# Side-chain preferences of an antibody Fv modelled against a Telluria group phosphodiesterase

The starting design was an antibody Fv whose loops lay across a largely helical surface of a phosphodiesterase from the Telluria group. Every structure and outcome described here reflects a prediction model's reading of the interface, not a laboratory measurement.

Target, possibly a single domain: MRLSLHCVGGFTGPAGAQTRDVDVDSLPAAKGTRVRGLVQALDLAQLPPTLLKPRPQSWDFTYTLTIDDGTPRQVRFHLDAAPPALRELVEFIERT

Starting design: VH: QVQLVQSGAEVKKPGASVKVSCKAFGYTFTRHYTHWVRQAPGQGLEWVGWIYPFNGETNYAQKFQGRVTMTRDTSISTAYMELSRLRSDDTAVYYCARERGERLDLDIWGQGTMVTVSS VL: DIQMTQSPSSVSASVGDRVTIACRASESIGDDVNWYQQRPGKAPQLLIYAASDLHSGVPSRFSGSGSGTDFTLTINSLQPEDFATYYCQQYWTPSFTFGGGTKLEIK

Binder residues carry H: (heavy chain) or L: (light chain), target residues are unprefixed, and numbering is sequential along each chain. CDR-H1 met Arg34, Pro84 and Glu88, while CDR-H2 covered Thr33, Gly37, Gln40 and Ala41. CDR-H3 reached from Ala30 and Arg34 across to Phe92 and Arg95, and the light chain lay along Pro28 to Lys31. Each round was built on, and compared with, the best variant so far, termed the working design.

Round 1. The edit L:p.Phe96Ser replaced a CDR-L3 ring that only grazed Arg34. Upon this edit, the complex was predicted to form less readily, and phenylalanine was retained. The variant could not be placed reliably. With so little direct contact, the hydrophobic side chain may have served mainly to support neighbouring loops.

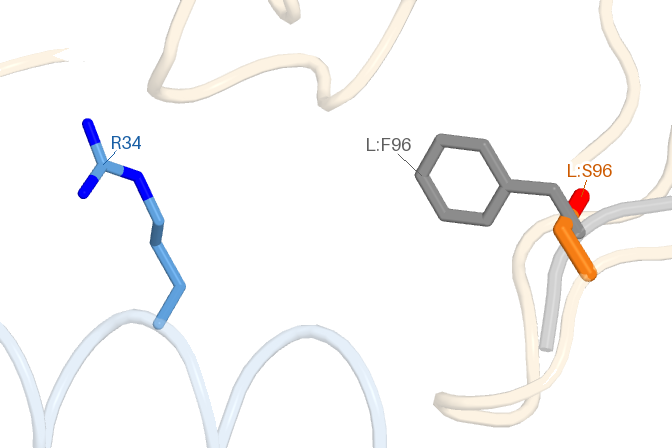
L:p.Phe96Ser beside Arg34, with the old side chain gray, the new one orange and the target blue. Dashes in these pictures mark polar contacts in a single prediction; the text goes by what most predictions agree on, which may be fewer bonds.

Round 2. L:p.Thr93Ser removed a methyl group from a CDR-L3 residue in marginal contact with Ala30. According to the model, the edit likely enhanced binding, and it entered the working design. Serine touched Ala30 just as lightly, and L:Pro94 lost its contact there, so the contacts did not explain the gain.

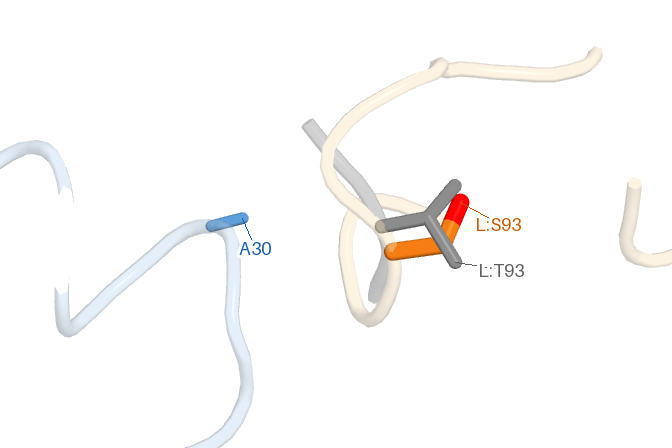
L:p.Thr93Ser beside target Ala30.

Round 3. In CDR-H1, H:p.Arg31Ala shortened an arginine that rested against Pro84 and formed a salt bridge with Glu88. In short, predicted binding was far worse, and arginine stayed. No dependable pose emerged; a methyl group presumably could replace neither the charge nor the reach of arginine.

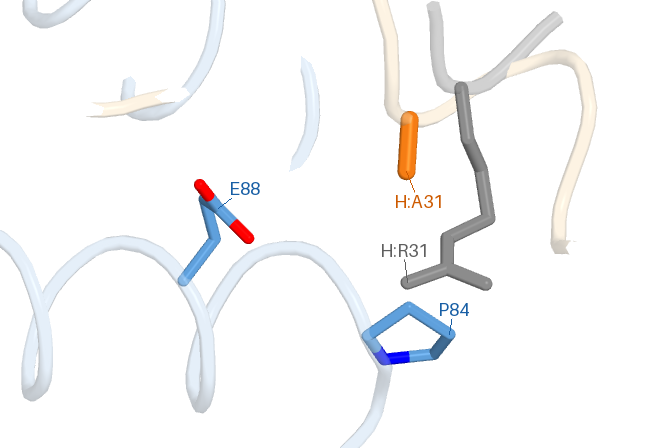
H:p.Arg31Ala with target Pro84 and Glu88.

Round 4. H:p.Tyr33Arg exchanged the CDR-H1 ring lying against Arg34 for a positive side chain. The expectation from modelling was that this greatly weakened binding, and it was discarded. The arrangement of the complex was uncertain. Aromatic rings pair well with arginine, whereas a second arginine probably added repulsion.

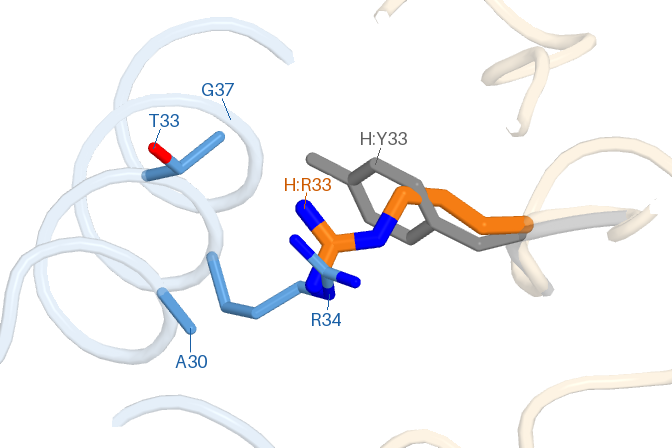
H:p.Tyr33Arg overlaid on the earlier pose, with target Ala30, Thr33, Arg34 and Gly37.

Round 5. H:p.Tyr33Asp offered Arg34 a negative charge in place of the same ring. With this edit, the modelled complex formed far less readily, so tyrosine remained. No reliable pose was obtained. Since both charges fared badly, loss of the ring's broad surface was the likely common cause.

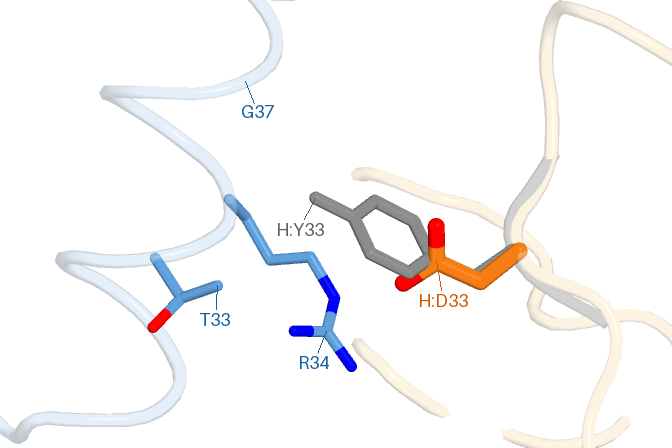
H:p.Tyr33Asp overlaid on the earlier pose, with target Thr33, Arg34 and Gly37.

Round 6. In CDR-H3, H:p.Glu102Val substituted a branched, nonpolar residue for a glutamate near Glu91. The model indicated that this likely enhanced binding, and the edit was carried forward. Valine settled against Glu88 and Phe92, while H:Arg103 gained a salt bridge to Glu91. Relief of like-charge repulsion and added nonpolar contact plausibly both contributed.

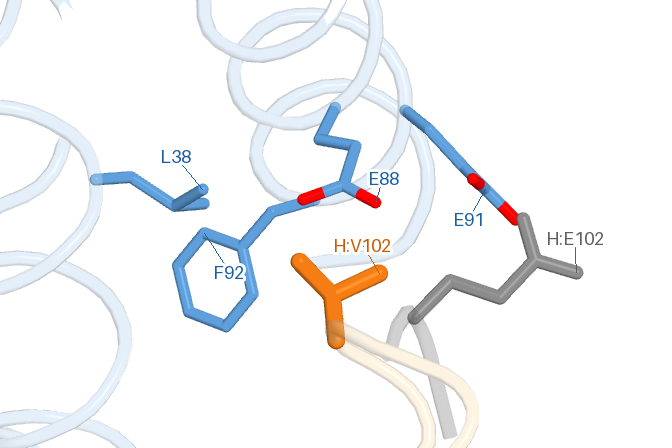
H:p.Glu102Val among target Leu38, Glu88, Glu91 and Phe92.

Round 7. L:p.Asp32Trp put an indole in place of the CDR-L1 carboxylate paired with Lys31. Put briefly, the prediction was much worse binding, and aspartate was kept. The model found no convincing placement. Tryptophan could not sustain the salt bridge, and its bulk may also have crowded the lysine.

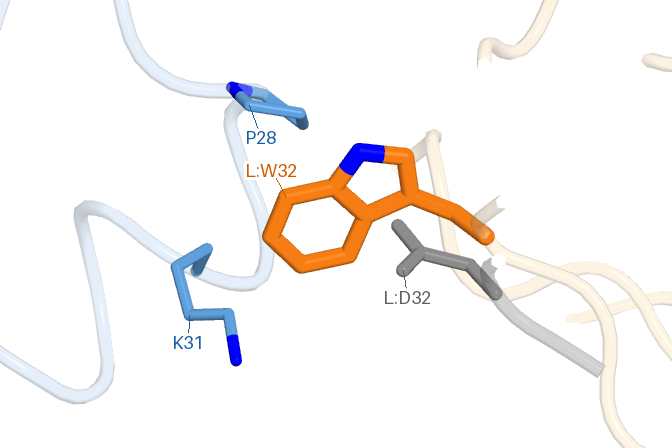
L:p.Asp32Trp with target Pro28 and Lys31.

Round 8. H:p.Leu104Tyr introduced an aromatic ring where a CDR-H3 leucine nestled against Ala30 and Arg34. The computed estimate was that binding weakened sharply, and the edit was dropped. The new contacts could not be established, but the space may have suited a compact aliphatic group better than a long, rigid phenol.

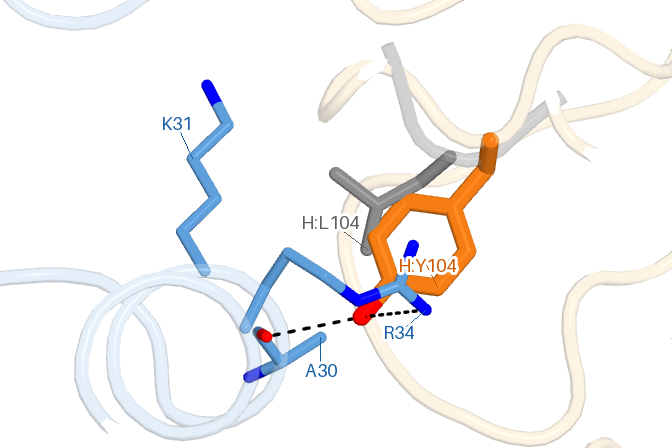
H:p.Leu104Tyr with target Ala30, Lys31 and Arg34.

Round 9. L:p.Tyr91Ile replaced a CDR-L3 tyrosine that skimmed Ala30 and Lys31. After the edit, the complex was expected to form less readily, and tyrosine was retained. Isoleucine brushed only Lys31, and the Fv shifted. H:Val102 reached Arg34, while Arg95 gained a salt bridge with L:Asp31 and a hydrogen bond with the L:Ala50 backbone. However, H:Arg31 left Pro84, H:Trp50 left Thr33, and H:Tyr52 lost its hydrogen bond to the Gly37 backbone. The ring may therefore have helped to orient the Fv.

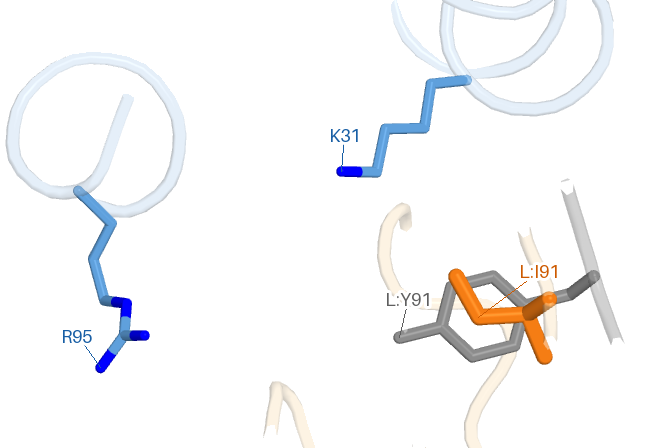
L:p.Tyr91Ile with target Lys31 and Arg95.

Round 10. H:p.Gly101Val added a side chain at a CDR-H3 position that scarcely reached Glu88. By the model's account, this likely enhanced binding greatly, and it joined the working design. Valine lay against Glu88, and H:Leu104 gained contact with Lys31; H:Glu99 lost its packing against Arg34 but kept the salt bridge. Valine probably filled vacant space and may have stiffened the loop.

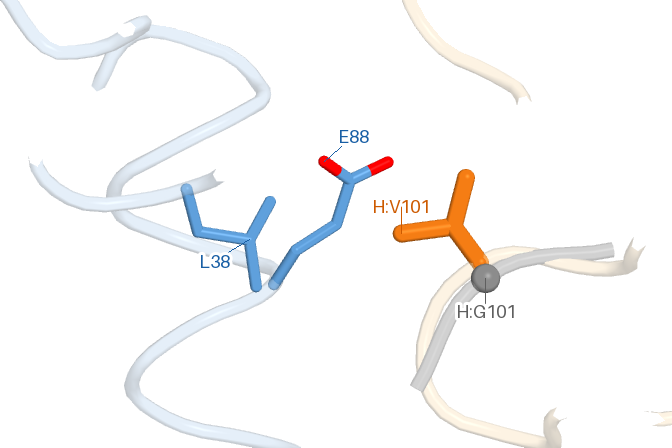
H:p.Gly101Val with target Leu38 and Glu88.

Round 11. H:p.Arg103Thr replaced the CDR-H3 arginine that paired with Glu91 and leaned on the similarly charged Arg95. In brief, little change in binding was predicted, and the working design stood. Threonine made only glancing contact with Arg95. The lost attraction and the relieved repulsion may have roughly cancelled.

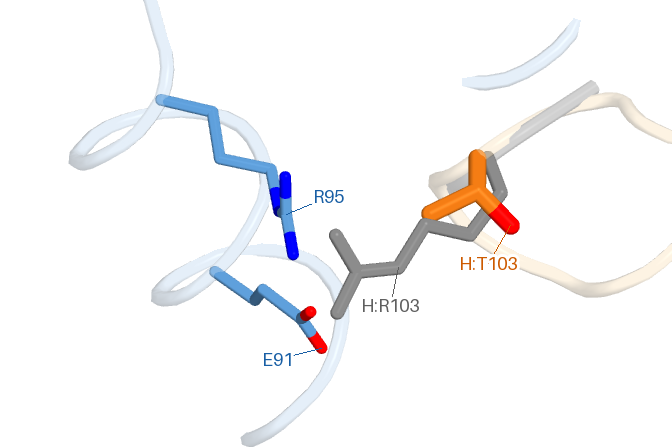
H:p.Arg103Thr with target Glu91 and Arg95.

Round 12. H:p.Tyr33Ser substituted a small, neutral side chain for the ring against Arg34. Modelling suggested that this severely weakened binding, and it was not adopted. The pose was unresolved. That an uncharged, hydroxyl-bearing residue also fared badly supported the inference that the ring itself mattered.

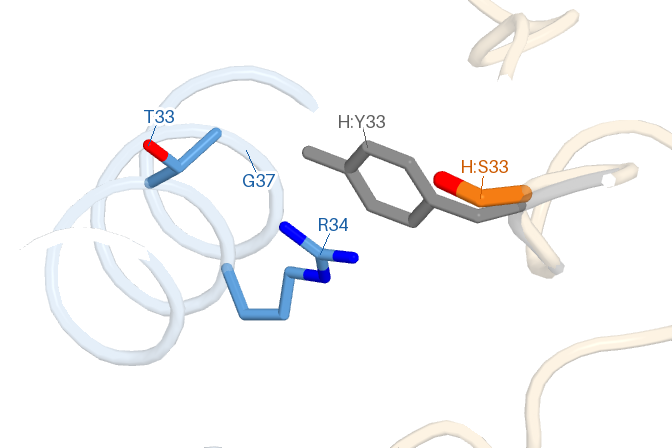
H:p.Tyr33Ser overlaid on the earlier pose, with target Thr33, Arg34 and Gly37.

Round 13. H:p.Arg31Gly removed the side chain that engaged Pro84 and Glu88. Upon its removal, the computed complex formed less readily, and arginine was kept. Glycine made no consistent target contact; H:Val101 gained Leu38, and H:Arg103 no longer rested on Arg95. The penalty probably reflected the missing arginine contacts. It was milder than with alanine, although the working design had changed in between.

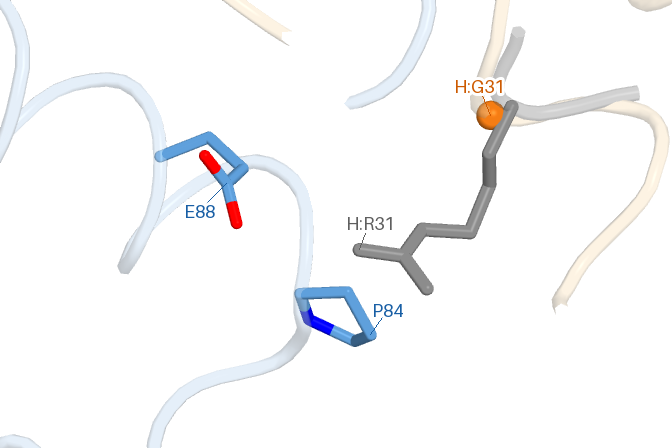
H:p.Arg31Gly with target Pro84 and Glu88.

Round 14. H:p.Val101Asp exchanged the valine against Glu88 for an acid of similar size. According to the model, binding was likely much diminished, so valine stayed. Aspartate still touched Glu88, bringing two negative charges together. H:Val102 traded Glu88 and Glu91 for Leu38 and a hydrogen bond from its backbone to Arg95, while H:Glu99 regained its packing against Arg34. Repulsion apparently outweighed these additions.

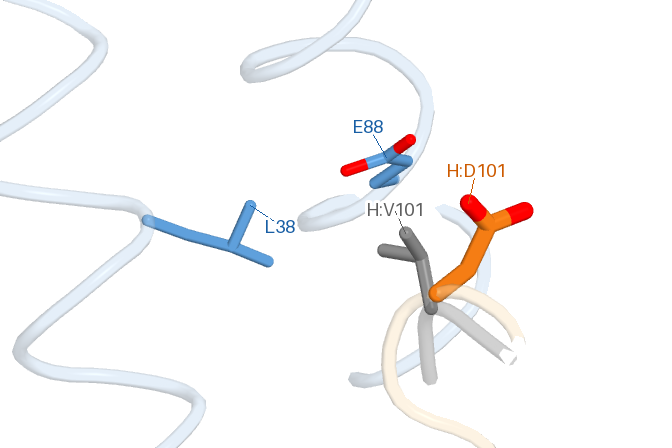
H:p.Val101Asp with target Leu38 and Glu88.

Round 15. H:p.Tyr33Asp again replaced the ring beside Arg34, now with both CDR-H3 valines present. In short, far worse binding was predicted, and tyrosine remained. Once more the model could not settle on a pose, suggesting that the improved CDR-H3 did not compensate for the missing ring.

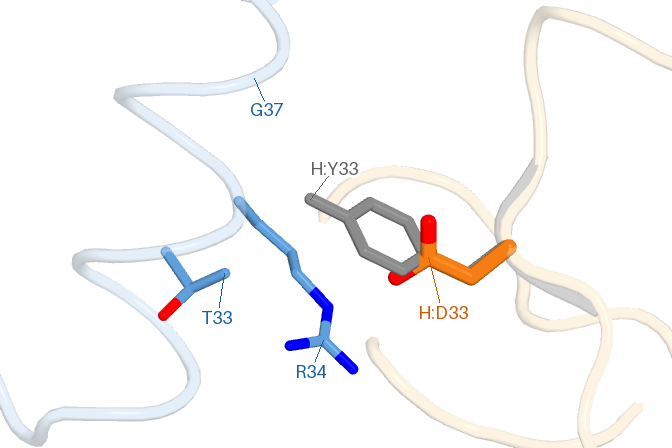
H:p.Tyr33Asp superposed on the earlier pose, with target Thr33, Arg34 and Gly37.

Round 16. H:p.Glu99Asp kept the charge of the CDR-H3 residue salt-bridged to Arg34 but removed one methylene. The model's estimate was markedly weaker binding, and glutamate was retained. No trustworthy geometry resulted. The salt bridge probably depended on reach as well as charge.

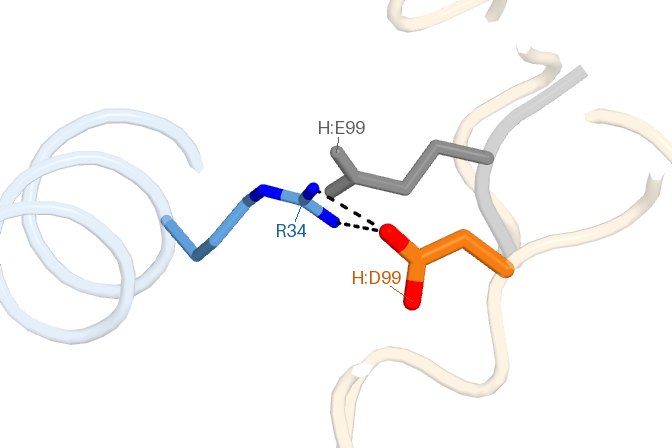
H:p.Glu99Asp beside target Arg34.

Round 17. L:p.Phe96Ile put an aliphatic side chain where the ring lightly brushed Ala30 and Arg34. With this edit, the complex was predicted to form about as readily, and the working design was unchanged. Isoleucine had no persistent target contact, and H:Leu104 lost Ala30 and Lys31. Taken with the serine variant, this suggested that hydrophobic bulk mattered here more than aromaticity.

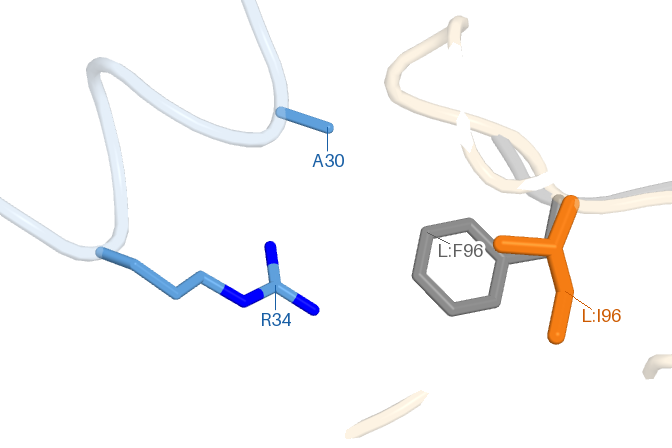
L:p.Phe96Ile with target Ala30 and Arg34.

Round 18. H:p.Arg31Lys preserved the positive charge of the residue contacting Pro84 and Glu88. The model indicated that this likely diminished binding, and arginine stayed. Lysine still lay against Pro84 but made no salt bridge, implying that Glu88 was better served by the longer reach and forked guanidinium of arginine.

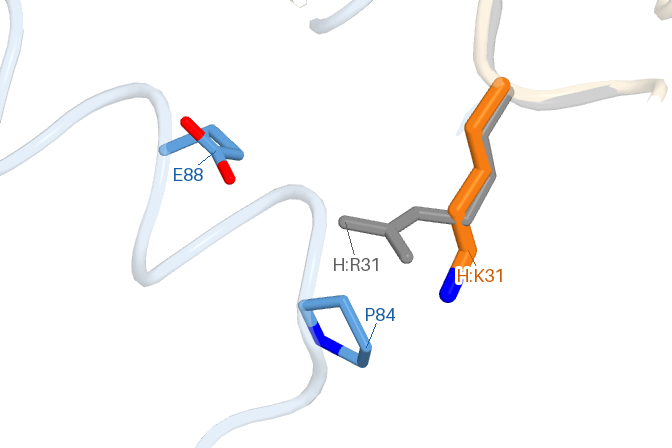
H:p.Arg31Lys with target Pro84 and Glu88.

The best design overall combined H:p.Gly101Val/H:p.Glu102Val/L:p.Thr93Ser. Its interface was modelled with confidence, and its predicted binding was far better than that of the start.

Final design: VH: QVQLVQSGAEVKKPGASVKVSCKAFGYTFTRHYTHWVRQAPGQGLEWVGWIYPFNGETNYAQKFQGRVTMTRDTSISTAYMELSRLRSDDTAVYYCARERVVRLDLDIWGQGTMVTVSS VL: DIQMTQSPSSVSASVGDRVTIACRASESIGDDVNWYQQRPGKAPQLLIYAASDLHSGVPSRFSGSGSGTDFTLTINSLQPEDFATYYCQQYWSPSFTFGGGTKLEIK

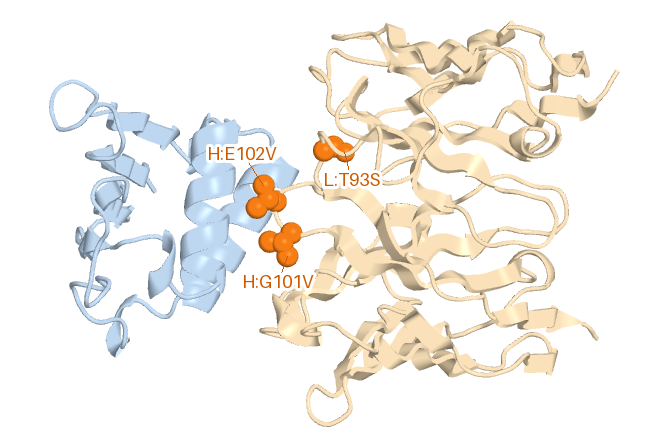
The final complex, with the target pale blue, the binder pale orange and side chains differing from the start as orange spheres.

The predictions favoured a binder that surrounded Arg34 with the ring of H:Tyr33, the full-length acid of H:Glu99 and the aliphatic H:Leu104, flanked by salt bridges from H:Arg31 to Glu88 and from L:Asp32 to Lys31. Near Glu88, Glu91 and Phe92, they preferred the compact, nonpolar H:Val101 and H:Val102. H:Trp50, H:Tyr52, H:Phe54, H:Asn55, L:Trp92 and L:Pro94 completed the interface but were never varied. Among residues with little direct contact, the model favoured L:Tyr91, L:Ser93 and hydrophobic bulk at L:Phe96. H:Arg103 tolerated threonine despite its salt bridge. The changes to avoid, on these predictions, were placing acids beside Glu88 or Glu91, removing the H:Tyr33 ring, enlarging H:Leu104 or L:Asp32 to an aromatic residue, and making even conservative exchanges at H:Arg31 or H:Glu99.